# Fitting a nanobody to ribosomal protein eL33

How does a binder cover a hydrophobic patch that lies among positive charges? This site on large ribosomal subunit protein eL33, from TACK group archaea, mixes valines and glycines with long, flexible arginine and lysine side chains. Our binder is a 122-residue nanobody. Every structure and binding outcome here is computed, not measured.

Target: MSSVGHVAYVVSYRRGSNSQNERYVLLEIEGVRSDSEAARFVGRKVLWKSPNGKLSVRGVIVRVHGCRGRVVARFRKPLPGQAVGTQVTIL

Starting binder: EVQLLESGGGEVQPGGSLRLSCAASGSIADIIIMSWYRQAPGKQREWVSTIVDGSAKYYAESVKGRFTISRDNAKNTLYLQMSSLRAEDTAVYYCARNEVNLDEDDGAQRYWGQGTLVTVKP

Folding the sequences together gives this model.
């Protein structure tokens, strides 16, 4: 069993009027279906890489969102507008 | 620099209760995530419970309904109220604190305590 983090996908961004809200991203963790399962990932580091591999943005999972196993991650800088549906690695 | 000190461990009969405490030295961070983990002899450390900024509480399925996490912000102290204890709950319990600062390159730091032993006698 690998200790490597699992895959998540970008669901949406937090679009706000200030730059701090733009760093928060809703993620859906592959294979995670409940808030109980998602909670163990809070505090884990995440890595988003652009599809062409040229951009990397780091972040951290900061809370669970809702009851279906989604989480909110805070990234060090806003993800590009095309990030929805793209892959994030949980480290 | 954050220092964490667990206390409240000890021996208890099956079905009994214990309350663990984790006193933290103060630090300022944008987001504070606090957790309990445990490690039984010969096993890997496993997640038990997490509390985020005093609002959201999360539990592993193995302890849900039996354990309650809480935090006293005035005392900067994390608690784990354990009830209906079972032999499989025997472990060293660790508290952990993640501090998330929105302005820093390494915006998450995880700190661990030294652990407190809980023994549930058969």
């Amino acid at each position: 069993m690998s200790s490597v983090g699992h895959v998540a996908y970008v669901v949406s961004y937090r679009r706000g009027s200030n730059s701090q809200n733009e760093r928060y991203v809703l993620l859906e963790i592959e294979g995670v279906r409940s808030d109980s399962e998602a909670a163990r990932f809070v505090g884990r580091k995440v890595l988003w890489k652009s599809p062409n591999g040229k951009l990397s943005v780091r972040g951290v999972i900061v809370r669970v969102h809702g009851c279906r196993g989604r989480v909110v991650a805070r990234f060090r800088k806003p993800l590009p507008g095309q990030a929805v549906g793209t892959q994030v690695t949980i480290l | 620099e954050v220092q964490l000190l667990e206390s409240g461990g000890g021996e208890v009969q099956p079905g009994g209760s214990l309350r663990l405490s984790c006193a933290a030295s103060g630090s300022i961070a944008d987001i504070i995530i606090m957790s309990w983990y445990r490690q039984a002899p010969g096993k890997q450390r496993e997640w038990v419970s997490t509390i985020v900024d005093g609002s959201a509480k999360y539990y592993a399925e193995s302890v849900k309904g039996r354990f309650t996490i809480s935090r006293d912000n005035a005392k900067n102290t994390l608690y784990l109220q354990m009830s209906s204890l079972r032999a499989e709950d025997t472990a060293v319990y660790y508290c952990a604190r993640n501090e998330v600062n929105l302005d820093e390159d390494d915006g998450a730091q995880r700190y661990w305590g030294q652990g407190t032993l809980v023994t549930v006698k058969p």

Numbering runs sequentially along each chain, without an antibody scheme. Initially, the binder's CDR1 and CDR2 loops cover target Val42, Val62 and Val64, while CDR3 reaches target Val60, Arg23, Arg74 and Arg76. Each mutant is made from the running best binder and compared with it.

## CDR3 and the arginine edge

True or false: p.Tyr59Thr + p.Asp105Tyr weakens binding.

Result: True, predicted binding weakens. Binder Asp105 makes a salt bridge and a backbone hydrogen bond to target Arg76, while binder Tyr59 has no steady partner. Losing the charge may matter, but the mutant cannot be placed reliably.

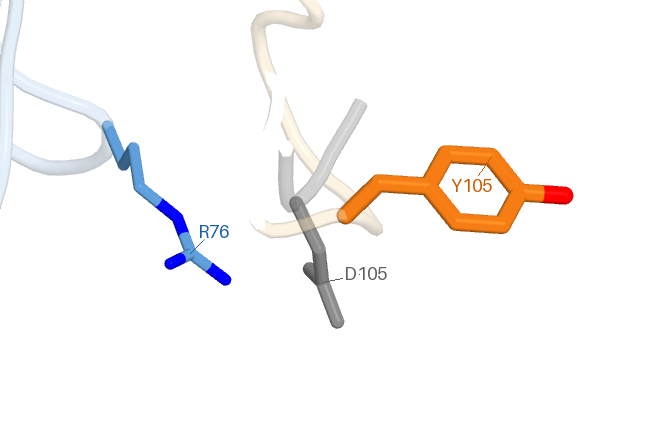
Change p.Asp105Tyr beside target Arg76, with the old side chain gray, the new one orange and the target blue. In every panel, a dashed line is a polar contact in that particular model; the text follows the consensus of the predictions, so the two can differ.

How does p.Asn98Phe + p.Gln109Leu look for binding?

Result: Poor; modelled binding deteriorates. Binder Asn98 hydrogen-bonds to the backbone of target Gly43, which a phenylalanine side chain cannot do, and binder Gln109 makes no lasting contact. With the new pose uncertain, the cause stays open.

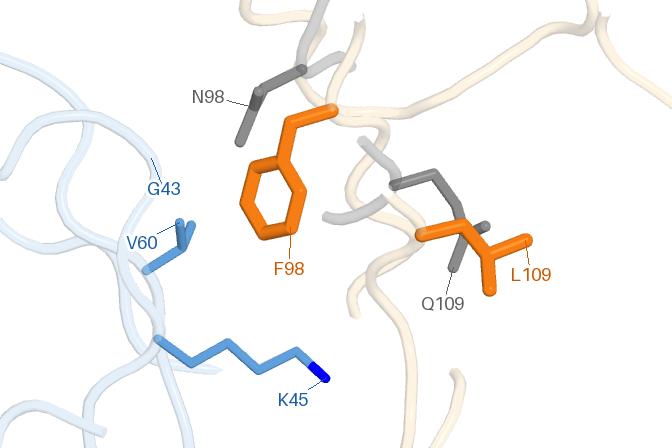
Changes p.Asn98Phe + p.Gln109Leu with target Gly43, Lys45 and Val60.

Suppose we introduce p.Val100Leu + p.Leu102Asp. What happens to binding?

Result: It is predicted to improve, and both changes carry forward. Binder Leu100 keeps valine's contact with target Val60 and also reaches Arg74. At binder position 102, packing against target Arg74 and a backbone hydrogen bond to Arg23 give way to salt bridges with both. Longer reach and complementary charge plausibly outweigh the contacts that binder Ile33 and Lys64 lose with target Val42 and Ser36, respectively.

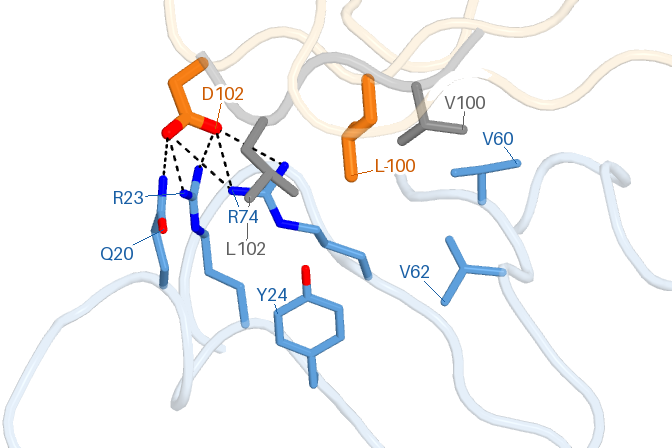
Changes p.Val100Leu + p.Leu102Asp with target Arg23, Val60 and Arg74.

Which tag fits p.Leu100Tyr + p.Glu104Trp: better, worse or tie?

Result: Worse, by prediction. Binder Tyr100 retains target Val60 but loses Arg74, and binder position 104 trades a backbone hydrogen bond to target Arg76 for packing against Arg58. The binder shifts, perhaps to accommodate the rings, losing its Asn98 hydrogen bond and Asp102 salt bridges.

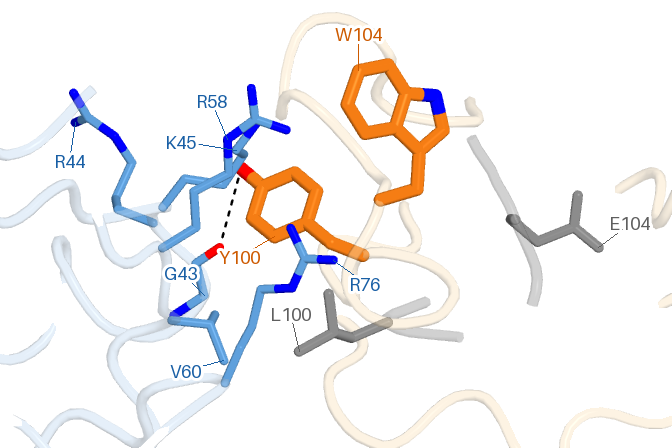
Changes p.Leu100Tyr + p.Glu104Trp with target Arg58, Val60 and Arg76, the old binder overlaid on the new pose.

How does p.Asn98Trp + p.Asp106Asn compare with the running best in affinity?

Result: Its computed affinity falls far short. Tryptophan replaces the binder asparagine bonded to target Gly43, whereas binder Asp106 only grazes target Arg58 and Arg76. Bulk against the target backbone is a possible cause, though no dependable pose shows it.

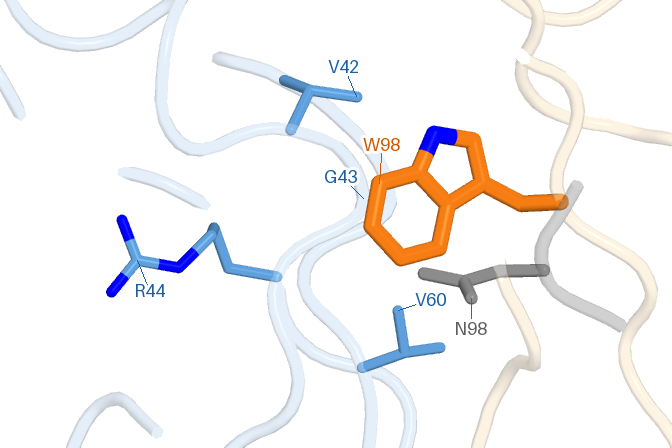
Change p.Asn98Trp with target Val42, Gly43 and Val60.

## CDR2 and CDR3 across the strands

Does p.Tyr58Met + p.Glu104Tyr enhance binding?

Result: No, it sharply reduces predicted binding. Binder Tyr58 lies against target Ala39, Val42 and Val64 and hydrogen-bonds to the Val64 backbone; binder Glu104 has a backbone hydrogen bond to target Arg76. Methionine lacks both ring and hydroxyl, a plausible cost, but the mutant's placement is unresolved.

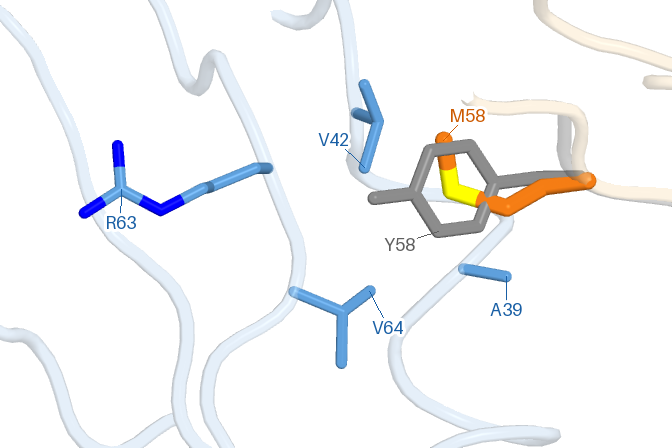
Change p.Tyr58Met with target Ala39, Val42 and Val64, overlaid on the earlier pose.

True or false: p.Asp106Asn + p.Gly107Phe makes a weaker binder.

Result: False, it is predicted to bind more strongly and becomes the running best. Binder Gly107 only brushes target Arg76, but Phe107 rests against Arg58, Gly59 and Arg76. Glycine leaves room for a ring, and arginines offer broad surfaces to lie against. Binder Asn106 gives up aspartate's faint contacts, so the ring is the likelier contributor, though it is not tested alone.

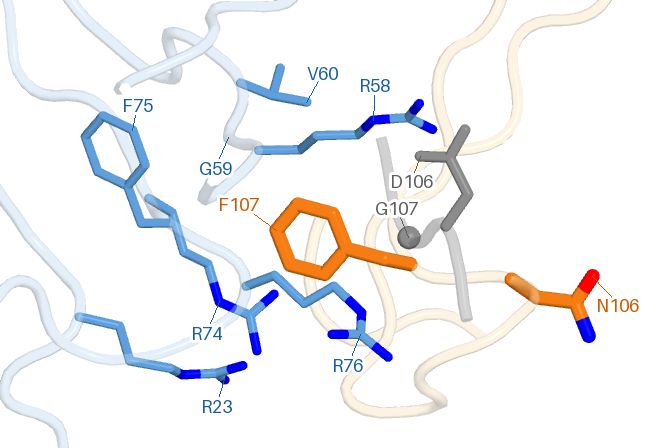
Changes p.Asp106Asn + p.Gly107Phe with target Arg58, Gly59 and Arg76.

How does binding look with p.Asn98Phe + p.Leu100Ile?

Result: Poor; computed binding declines. Binder Phe98 packs against target Gly43, Lys45 and Val60 but loses the Gly43 hydrogen bond, while binder Arg110 gains one there. Binder Ile100 touches target Val60 as leucine does. These contacts do not clearly explain the decline.

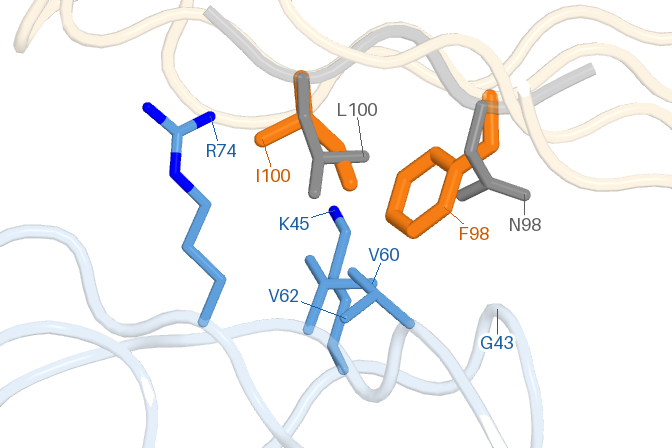
Changes p.Asn98Phe + p.Leu100Ile with target Gly43, Lys45 and Val60.

Suppose the binder carries p.Tyr58Leu + p.Phe107Gln. What happens?

Result: Binding is expected to weaken greatly, and no trustworthy pose emerges. The binder loses the ring beside target Val64 and the ring over target Gly59. Either loss could be responsible.

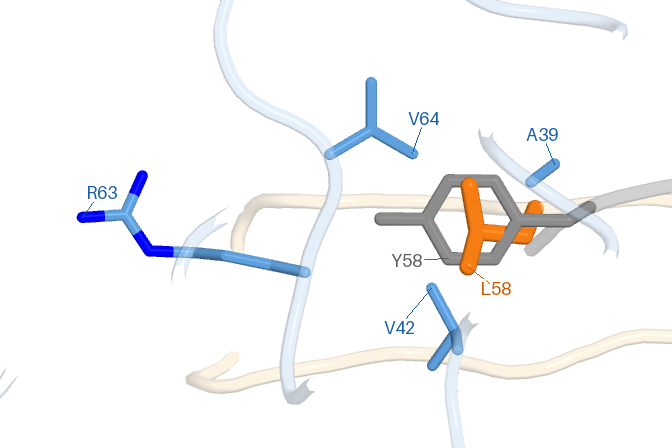
Change p.Tyr58Leu with target Ala39, Val42 and Val64.

Is p.Glu104Phe + p.Ala108Met better, worse or a tie?

Result: Worse, in the model. Both original residues make only glancing contact. Binder Phe104 now packs against target Arg76 with a backbone hydrogen bond, and binder Met108 covers target Arg58, Gly59 and Val60. The added contacts leave the loss unexplained: touching more does not guarantee a better design.

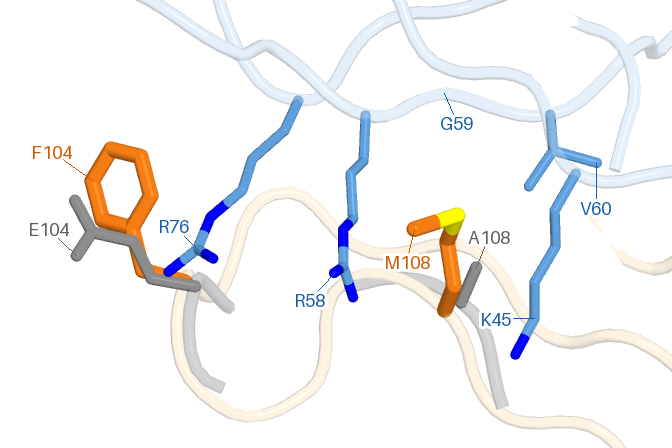
Changes p.Glu104Phe + p.Ala108Met with target Arg58, Val60 and Arg76.

## The base of CDR3

How does the affinity of p.Asn98Phe + p.Glu99Asp + p.Arg110Asp compare with that of the running best?

Result: The mutant is predicted to outperform it, and all three changes stay. Binder Arg110 scarcely reaches target Gly43, whereas Asp110 forms a salt bridge with target Lys45. Binder Phe98 loses the hydrogen bond and merely skims target Gly43, and binder position 99 has no steady partner before or after. Since Phe98 also appears in losing mutants, charge reversal near the lysine is the most plausible explanation, though it is not isolated.

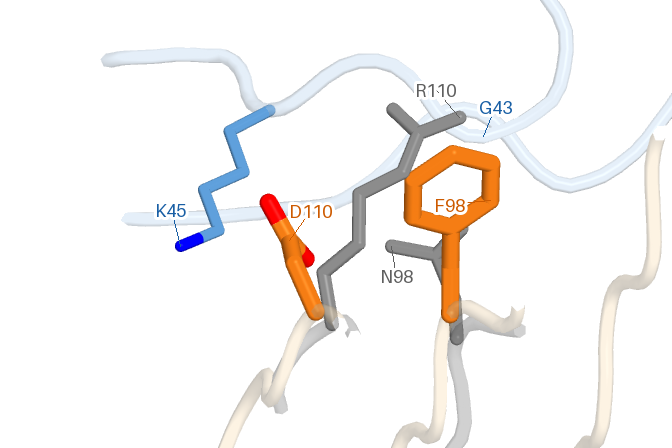
Changes p.Asn98Phe + p.Arg110Asp with target Gly43 and Lys45.

## The valine patch and target Arg76

Does p.Val52Ile + p.Leu100Ile + p.Glu104Ser enhance binding?

Result: No, predicted binding drops. Binder Ile52 meets target Val62 more fully than valine does, but binder positions 100 and 31 both lose target Arg74. Binder Ser104 replaces packing and a salt bridge to target Arg76 with a backbone hydrogen bond. Any of the changes could contribute.

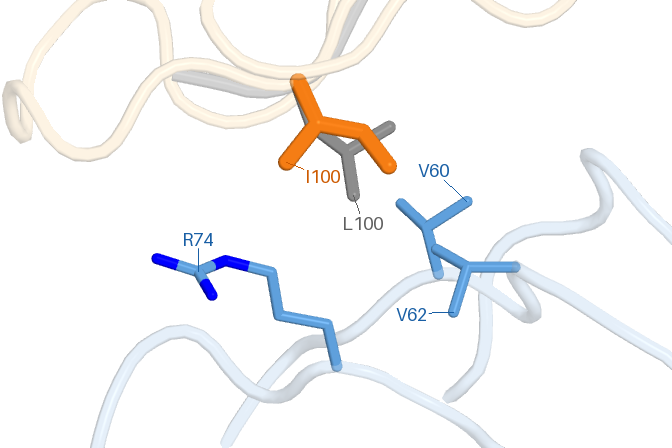
Change p.Leu100Ile with target Val60, Val62 and Arg74.

True or false: p.Val52Ile + p.Gln109Thr weakens binding.

Result: True, modelled binding becomes far weaker. Binder Val52 lightly touches target Val42 and Val62, while Ile52 packs against Val42 and Arg63. Binder position 109 stays without steady contact. Space at position 52 may be tight, although the contacts alone do not explain so large a loss.

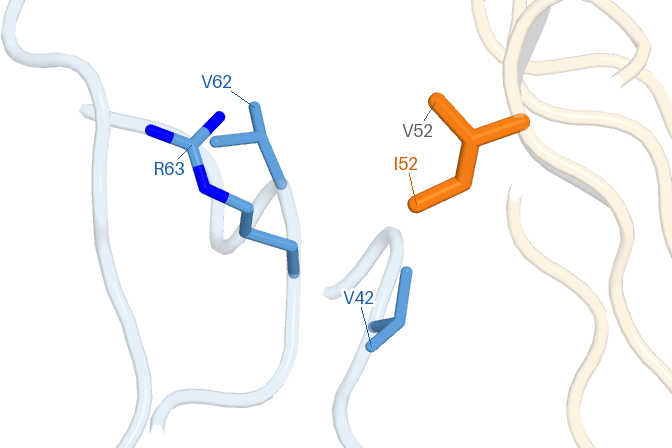
Change p.Val52Ile with target Val42, Val62 and Arg63.

How does p.Phe98Thr + p.Glu104Tyr look for binding?

Result: Unremarkable; predicted binding is about the same, and the running best stands. Binder Thr98 skims target Gly43 as phenylalanine does, suggesting that ring is dispensable. Binder Tyr104 still packs against target Arg76, exchanging the salt bridge for a backbone hydrogen bond, while binder Ile31 loses target Arg74.

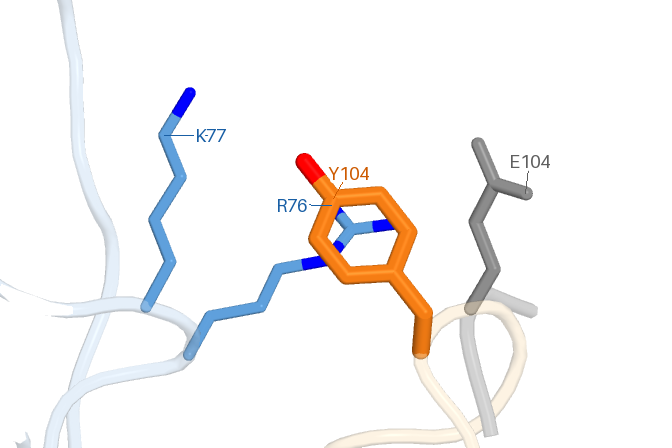
Change p.Glu104Tyr with target Arg76 and Lys77.

Suppose we introduce p.Ile33His + p.Val52Tyr. What becomes of binding?

Result: It is expected to weaken severely. Binder Ile33 rests on target Gly43 and Val62, and binder Val52 grazes Val42 and Val62. Larger, more polar rings may fit this patch badly, but there is no reliable pose to inspect.

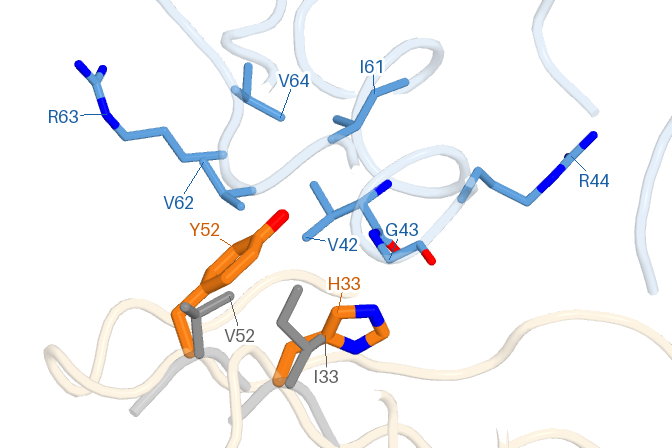
Changes p.Ile33His + p.Val52Tyr with target Val42, Gly43 and Val62, overlaid on the earlier pose.

Which tag suits p.Glu104Ser + p.Gln109Thr: better, worse or tie?

Result: A predicted tie, so neither change is kept. Binder Ser104 holds target Arg76 only by a backbone hydrogen bond, binder Ile31 loses target Arg74, and binder position 109 remains unengaged. The Glu104 salt bridge thus seems expendable, and suspicion for the p.Val52Ile + p.Gln109Thr loss falls more heavily on isoleucine.

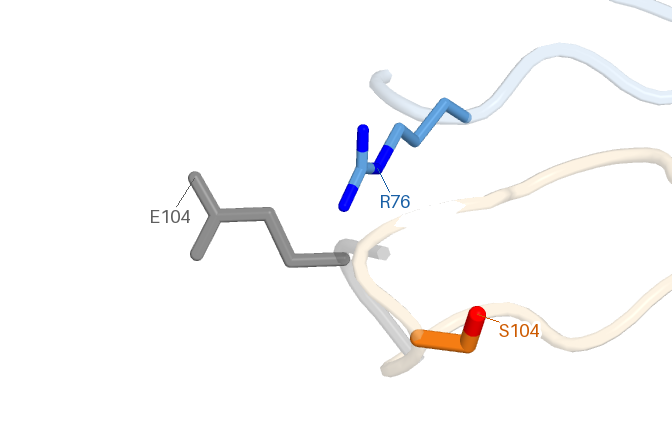
Change p.Glu104Ser with target Arg76.

How does p.Val52Phe + p.Tyr58Met compare with the running best in affinity?

Result: Its predicted affinity falls far short, with no credible pose. It adds bulk beside target Val42 and Val62 and removes the binder tyrosine bonded to target Val64. Either change could hurt.

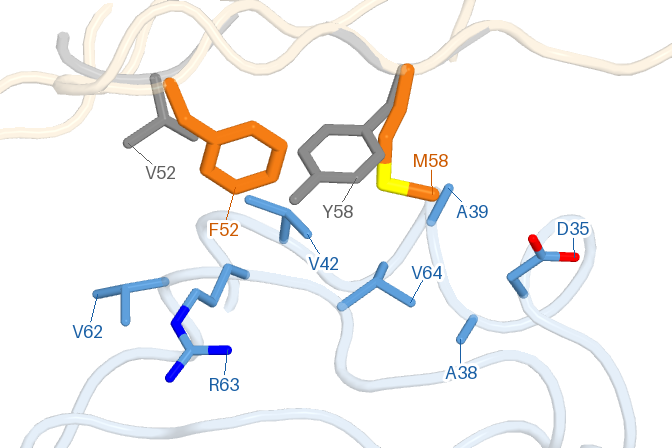
Changes p.Val52Phe + p.Tyr58Met with target Val42, Val62 and Val64, overlaid on the earlier pose.

## The whole interface

The overall best design carries p.Asn98Phe + p.Glu99Asp + p.Val100Leu + p.Leu102Asp + p.Asp106Asn + p.Gly107Phe + p.Arg110Asp. It is predicted to bind far better than the start, with moderate confidence in the modelled interface.

Final binder: EVQLLESGGGEVQPGGSLRLSCAASGSIADIIIMSWYRQAPGKQREWVSTIVDGSAKYYAESVKGRFTISRDNAKNTLYLQMSSLRAEDTAVYYCARFDLNDDEDNFAQDYWGQGTLVTVKP

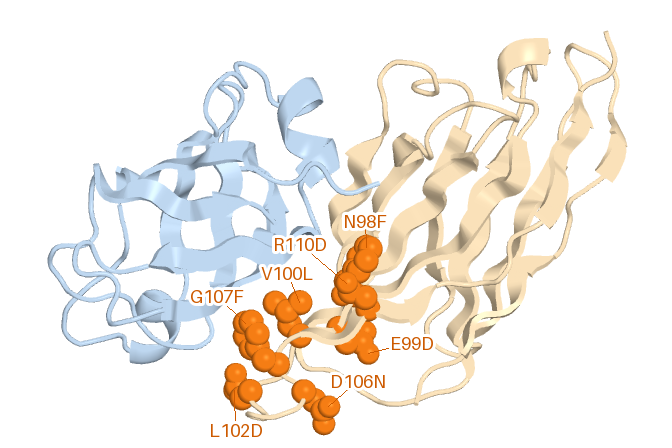
The final complex, with the target pale blue, the binder pale orange and changed side chains as orange spheres.

What does this target want? The predictions favor a hydrophobic center bordered by acids. In the center, binder Ile33, Trp47 and Thr50 cover the surface around target Ala39, Val42 and Val62, while binder Tyr58 supplies both a ring and a hydrogen bond. In CDR3, they favor leucine at 100 over target Val60, an aromatic ring at 107 over target Gly59, and aspartates at 102 and 110 facing target Arg23, Arg74 and Lys45. These preferences come from changes made in groups.

Binder positions 98 and 104 appear more forgiving in the final design. The predictions disfavor mutants that replace binder Tyr58, enlarge Val52, put tryptophan at 98, or exchange Leu100 for isoleucine or tyrosine.